# Designing a minibinder for UPF0122 protein GXZ95_01700

The target was UPF0122 protein GXZ95_01700, from the Terrabacteria group.

Target sequence: MDKRTYITILYDYYGELFKEHQRAYFEDYYFQNFSLGEISENYGVSRNAVHKTIKNIEQKLKFCEEKLKLYEKSLQLDDIIKEVKDANIKQKLELLR

Starting binder: MRKRDLRIEQQKEFSDLSVAYRAAMNDPSLSEEEKAYYAEYKEREVERVAAKYAGLFAEVAAQ

The predicted pose of the binder on its target:
């Protein structure tokens, strides 16, 4: 999995921890595919400020995953569900997905 | 479809557009007019892809 996609997956787990202006920059960059220059122009801030904000978000996302492991645990749950044969247990585990 | 699967597909579509755009911009056989066409096409396709996935994520949130 490439790093860009990985970061967007982490954002779905942890993005609510960020302030509105941080989320706006990140989402423009990753979900609207705007360049740093386009974001800079749209908000009237320096390109370096946008870049630094996005990099800080990326670092905090990785830190959250390192400590909380919500994505890693989701992958482990998927693997367990594949191995379970009891239909009732499998259904209960799928509710935790 | 799960959110992470949608993210994989979304970012793949953006990557494919970027790869195609860079290939066109680096192609010495293309005229400046042809390069401008591919740049405009890429901008329109980025907007379409962004709207497509915004809709798909909204559907997932409603379930």
């Amino acid at each position: 999995m490439d790093k860009r996609t990985y970061i967007t997956i982490l954002y779905d787990y942890y993005g609510e921890l960020f302030k509105e202006h941080q989320r706006a920059y990140f989402e423009d960059y990753y979900f609207q595919n705007f360049s740093l220059g386009e974001i800079s122009e749209n908000y009237g801030v320096s390109r370096n400020a946008v870049h630094k904000t996005i990099k800080n978000i990326e670092q905090k996302l990785k830190f959250c995953e390192e400590k909380l492991k919500l994505y890693e645990k989701s992958l482990q749950l998927d693997d367990i569900i594949k191995e379970v044969k009891d239909a009732n247990i499998k259904q209960k585990l799928e509710l935790l997905r | 479809m799960r959110k992470r699967d949608l993210r994989i597909e979304q970012q793949k579509e953006f990557s494919d557009l970027s790869v195609a755009y860079r290939a066109a911009m680096n192609d010495p056989s293309l005229s400046e007019e042809e390069k401008a066409y591919y740049a405009e096409y890429k901008e329109r396709e980025v907007e379409r892809v962004a709207a497509k996935y915004a809709g798909l994520f909204a559907e997932v949130a409603a379930q």

Every structure and binding outcome here is a prediction from a modelled interface, not a measurement.

## The binder's first helix and its surroundings

The first candidate put histidine in place of the binder's Phe14 and arginine in place of Phe57. Computed binding went down sharply, and no reliable pose remained. Phe14 had rested against target Phe31 and Asn33, while Phe57 only grazed target Asp12. The more polar histidine may have suited that aromatic patch poorly, though the changes were not separated.

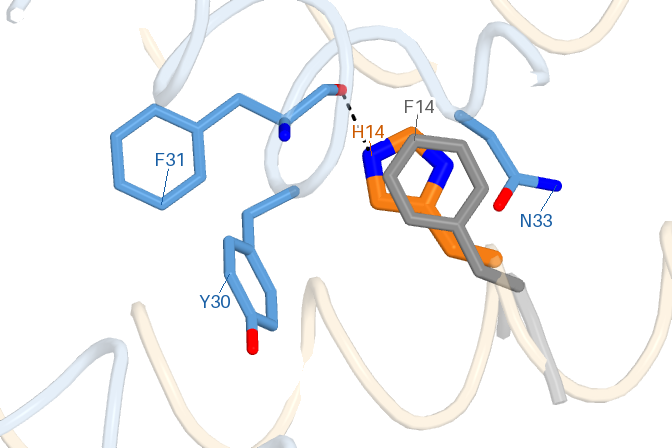
Histidine (orange) in place of Phe14 (gray), with target Tyr30, Phe31 and Asn33 in blue. Dashes in these pictures mark polar contacts in a single prediction; the text counts only contacts that most of the models share.

The next candidate had glutamate in place of Asp16 and asparagine in place of Ser18, both on the first helix. Predicted affinity increased. Position 16 made no lasting contact either way, but Asn18 hydrogen-bonded to target Asn33, which the shorter serine had not. That bond plausibly helped, although binder Ala50 lost its packing against target Gln32. This became the working design.

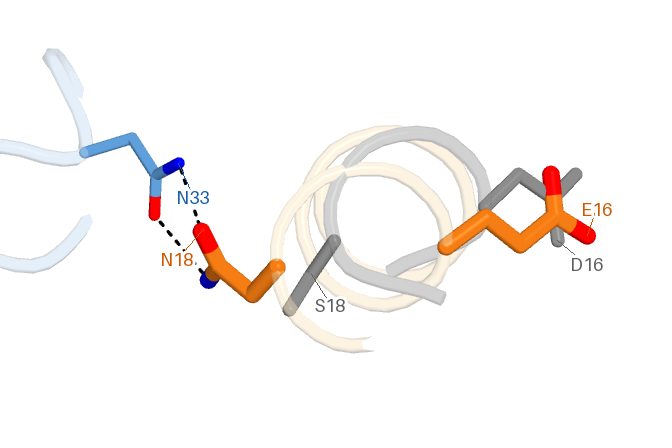
Asparagine in place of Ser18 and glutamate in place of Asp16, with target Asn33.

With asparagine in place of Arg2 and histidine in place of Ala50, the predicted effect was strongly negative. Arg2, in the binder's opening loop, had formed a salt bridge with target Asp78, which neutral asparagine could not keep. His50, on the second helix, gained a hydrogen bond and packing with target Gln32, but the new contacts apparently did not compensate.

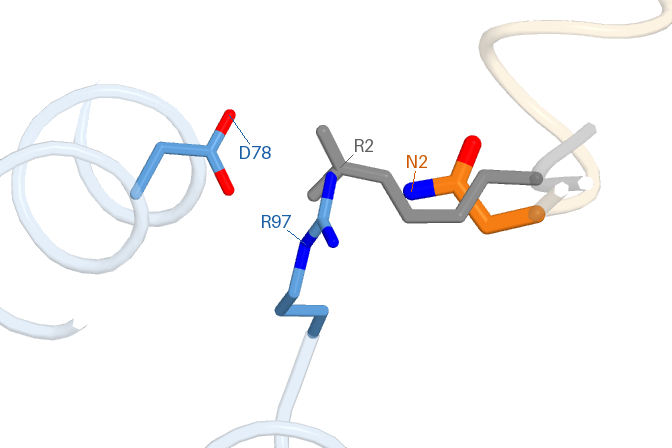
Asparagine in place of Arg2, with target Asp78 and Arg97.

Leucine in place of Phe14 came with glycine in place of Asn18. The calculation strongly disfavored the pair. Leucine still lay against target Phe31 and Asn33, but glycine gave up the hydrogen bond to Asn33. The lost bond, the missing aromatic ring and glycine's tendency to loosen helices could each have contributed.

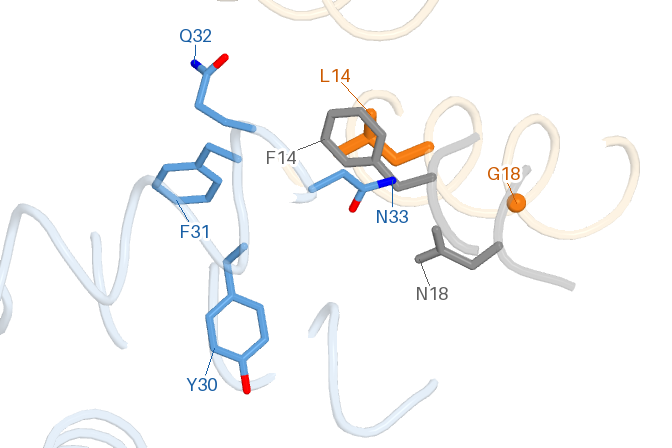
Leucine in place of Phe14 and glycine in place of Asn18, with target Tyr30 through Asn33.

Another candidate carried glutamate in place of both Arg2 and Phe14. Predicted affinity decreased steeply, and the binder could not be placed with confidence. Judging from the earlier pose, one new carboxylate would have faced target Asp78, turning attraction into repulsion, while the other would have met the nonpolar ring of target Phe31.

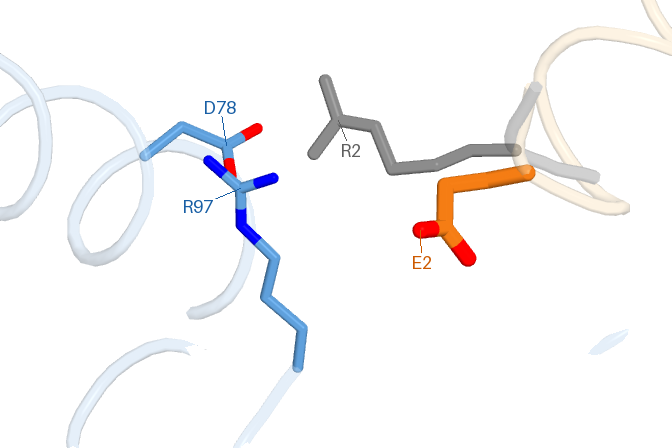
Glutamate in place of Arg2, overlaid on the earlier pose, with target Asp78 and Arg97.

## Along the first helix's contact face

Glutamate in place of the binder's Arg4, with valine in place of Arg7, was predicted to destabilize the complex greatly. Arg4 had formed a salt bridge with target Asp78, hydrogen-bonded to Ser74 and leaned on Ile9. Arg7 had paired with target Asp12 while lying across Thr8, Ile9 and Phe31. No convincing pose survived, perhaps because neither replacement offered arginine's long stem and positive tip.

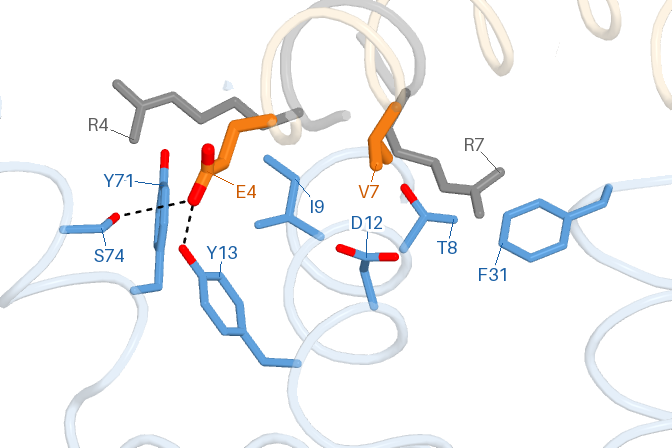
Glutamate in place of Arg4 and valine in place of Arg7, with target Ile9, Asp12, Phe31 and Ser74.

Next came isoleucine in place of Gln10 and tyrosine in place of Asn18. Computed binding went far down, leaving the pose uncertain. Gln10 had only brushed target Phe31, whereas Asn18 had bonded to target Asn33. A bulky tyrosine may not have fitted where the small amide did, though isoleucine could also have mattered.

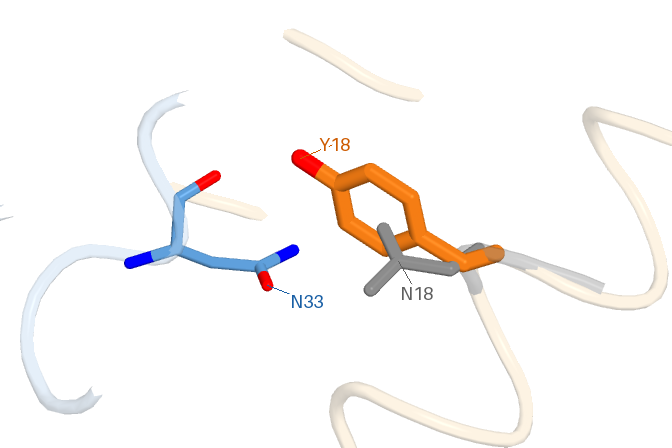
Tyrosine in place of Asn18, overlaid on the earlier pose, with target Asn33.

A candidate with leucine in place of Arg2 and asparagine in place of Arg7 was heavily disfavored by the calculation. Neutral side chains could not maintain the salt bridges to target Asp78 and Asp12, a likely reason that no dependable arrangement emerged.

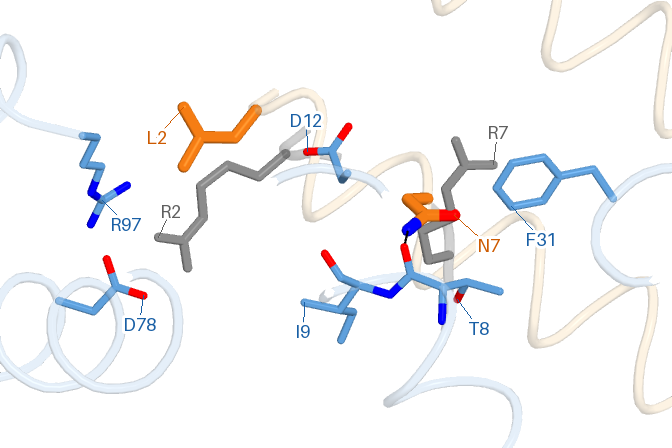
Leucine in place of Arg2 and asparagine in place of Arg7, with target Asp12, Phe31, Asp78 and Arg97.

Tyrosine in place of the binder's Arg4 was combined with isoleucine in place of Arg7. Predicted affinity decreased markedly, with no trustworthy pose. Both residues could in principle cover target Ile9, but neither could balance the charge of Asp78 or Asp12. Nonpolar surface alone seemed insufficient here.

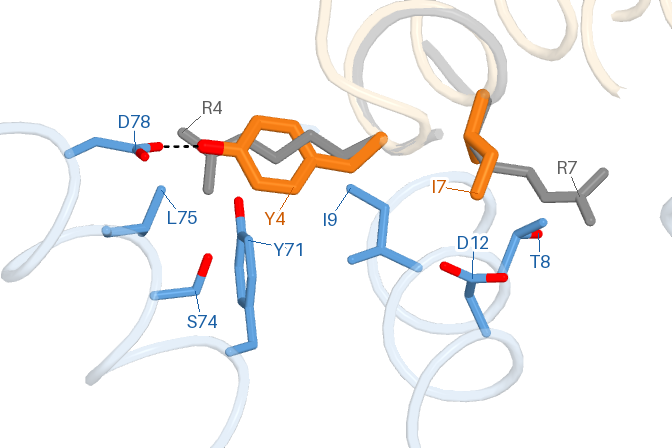
Tyrosine in place of Arg4 and isoleucine in place of Arg7, with target Ile9, Asp12, Ser74 and Asp78.

For asparagine in place of Arg7 and aspartate in place of Gln11, the predicted effect was large and negative. Gln11 had hydrogen-bonded to the target's Arg4 and Tyr30 backbone while nestling against Thr5 and Thr8. Aspartate is shorter, and its charged side chain cannot donate a hydrogen bond. It may have broken this network, but Arg7's salt bridge was also removed, and the new pose was unresolved.

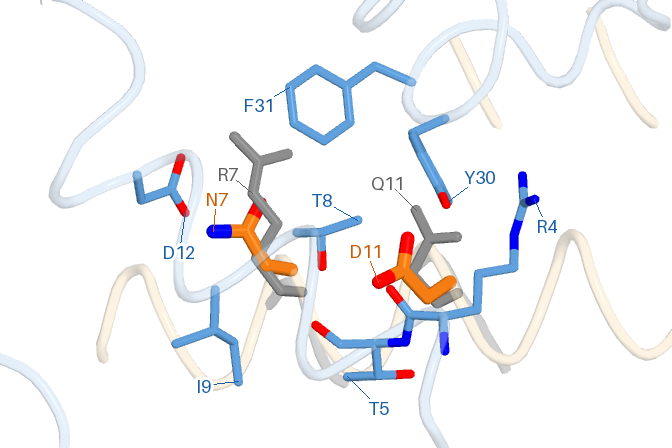
Asparagine in place of Arg7 and aspartate in place of Gln11, overlaid on the earlier pose, with target Arg4, Thr8, Asp12 and Tyr30.

## The second helix and the target's Asn33 region

The following candidate introduced glutamate in place of Lys3 and glycine in place of Val46. Computed binding went up. Position 3 lost a faint contact with target Asp12, and position 46, on the second helix, traded packing against target Asn33 for a light touch on Gln32. Elsewhere, binder Arg4 settled against target Tyr71, Ala50 regained target Gln32, and Arg7 left target Thr8. These shifts did not clearly explain the gain. Both changes entered the working design.

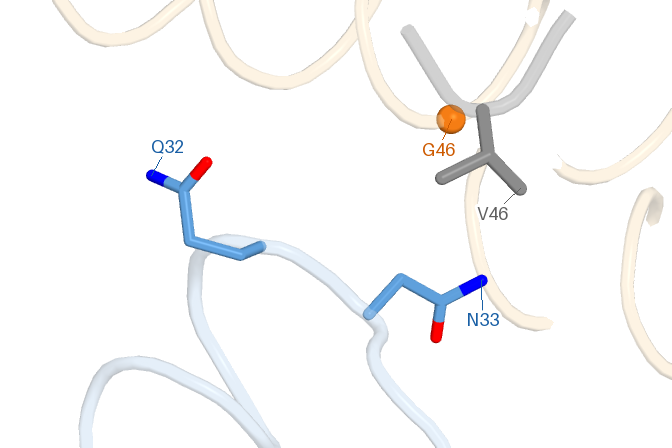
Glycine in place of Val46, with target Gln32 and Asn33.

Arginine in place of Glu43, with serine in place of Gly46, was predicted to stabilize the complex. Glu43 had sat near the like-charged target Glu38. Arg43 instead formed a salt bridge with it, lay against target Phe34 and hydrogen-bonded to the backbone of Gln32 and Asn33. Ser46 added a hydrogen bond to target Asn33. Exchanging repulsion for attraction probably helped, though serine's share was not isolated. Both changes were carried forward.

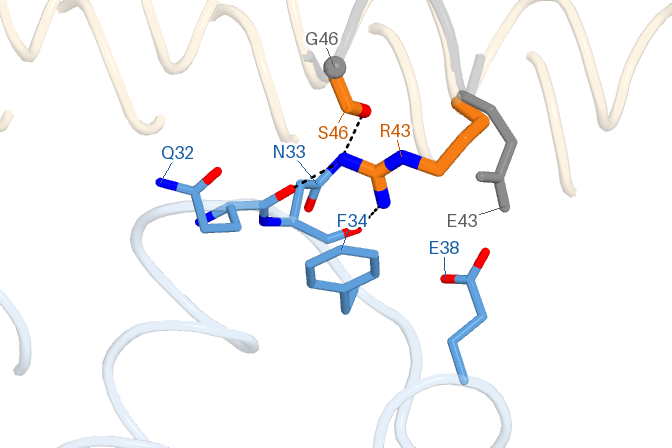
Arginine in place of Glu43 and serine in place of Gly46, with target Gln32, Asn33, Phe34 and Glu38.

## Around the binder's Phe14 and Gln11

Methionine in place of the binder's Arg4 accompanied asparagine in place of Phe14. Computed binding went down steeply, and the binder had no well-defined placement. Methionine kept a flexible stem but lacked the charged tip that had engaged target Ser74 and Asp78. Asparagine offered no ring to target Phe31. Either loss could have been responsible.

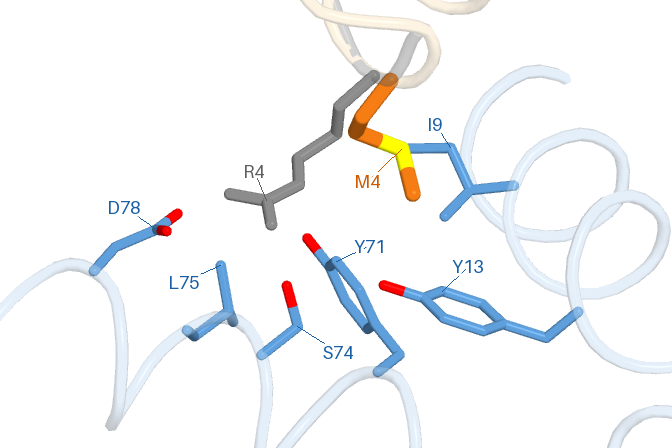
Methionine in place of Arg4, overlaid on the earlier pose, with target Ile9, Tyr71, Ser74 and Asp78.

With methionine in place of Phe14 and alanine in place of Ser46, predicted affinity decreased greatly. Met14 still touched target Asn33 but no longer Phe31, and alanine lacked the hydroxyl that had bonded to Asn33. Farther away, binder Arg2 lost its salt bridge to target Asp78. As with leucine, the result hinted that position 14 needed more than hydrophobicity, although both candidates also removed a bond to Asn33.

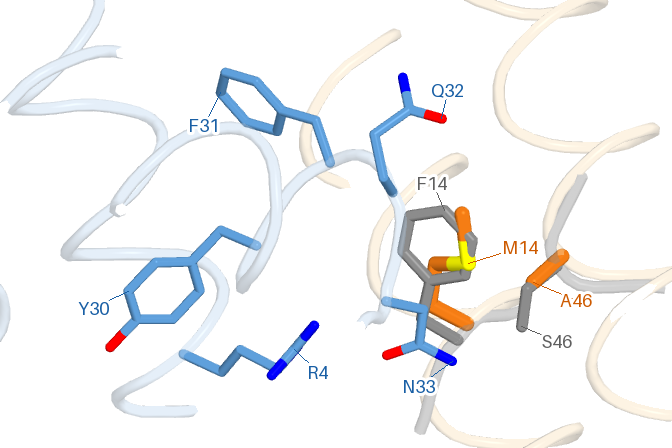
Methionine in place of Phe14 and alanine in place of Ser46, with target Arg4 and Tyr30 through Asn33.

Phenylalanine in place of Arg2 and histidine in place of Ser15 were tried together. The calculation strongly disfavored them and gave no reliable pose. Phenylalanine could not pair with target Asp78. Ser15 had only skimmed the target's Asp2 and Arg4, and the larger histidine may have crowded them.

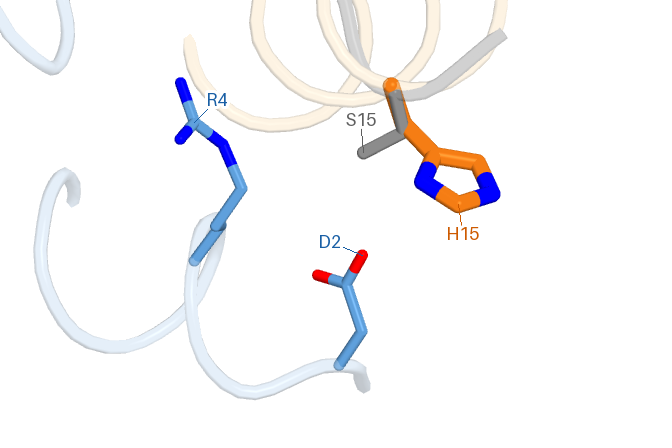
Histidine in place of Ser15, overlaid on the earlier pose, with target Asp2 and Arg4.

A candidate bearing arginine in place of Gln10 and histidine in place of Gln11 was predicted to destabilize the complex severely. Its pose was uncertain. Gln10 had made only glancing contact with target Phe31, but Gln11 had linked the target's Arg4 and Tyr30 backbone. A rigid histidine ring may have failed to reproduce that geometry, though the added charge at position 10 could also have interfered.

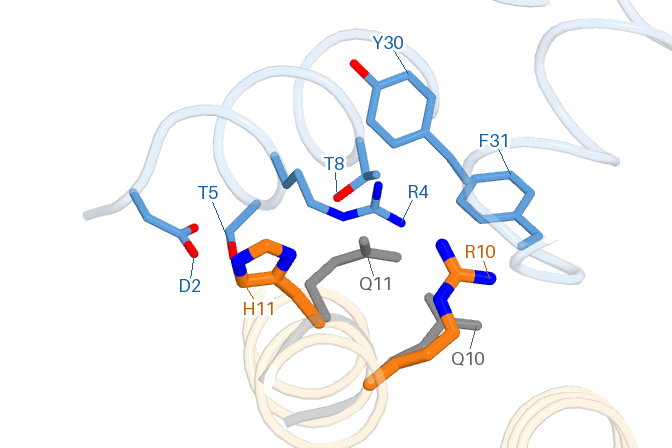
Arginine in place of Gln10 and histidine in place of Gln11, overlaid on the earlier pose, with target Arg4, Thr5, Thr8, Tyr30 and Phe31.

## The whole interface

The best design carried Glu3, Glu16, Asn18, Arg43 and Ser46. Its computed binding was far above that of the starting binder, and its interface was predicted with confidence.

Final binder: MRERDLRIEQQKEFSELNVAYRAAMNDPSLSEEEKAYYAEYKRRESERVAAKYAGLFAEVAAQ

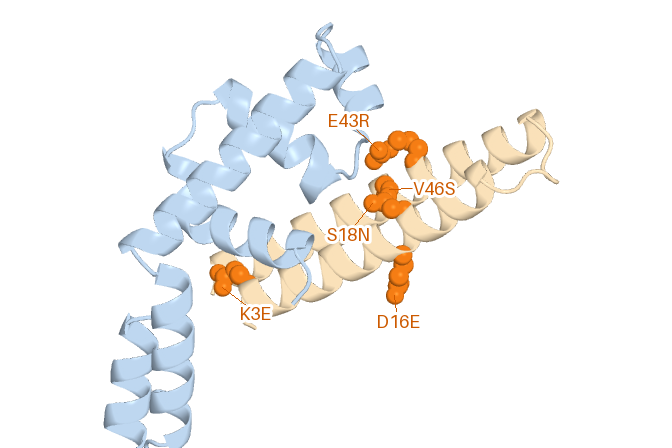
The final complex, with the target pale blue, the binder pale orange and side chains that differ from the start as orange spheres.

The predictions favored arginines facing the target's acidic residues: binder positions 2 and 4 at Asp78, position 7 at Asp12 and position 43 at Glu38. At 4, 7 and 43, these long side chains also covered nonpolar target surface. The favored design kept a hydrophobic Ile8 against target Met1 and Thr5, a contact never varied, along with the long amide of Gln11 and the aromatic ring of Phe14. Around target Asn33, compact hydrogen-bonding side chains at binder positions 18 and 46 were favored, with a small Ala50 beside target Gln32.

The calculation disfavored candidates that removed the arginines at 2, 4 or 7, replaced Gln11 or Phe14, or gave up hydrogen bonds to target Asn33. An acidic residue facing target Glu38 also appeared worth avoiding. Because every candidate paired its changes, these preferences for individual positions remained inferences.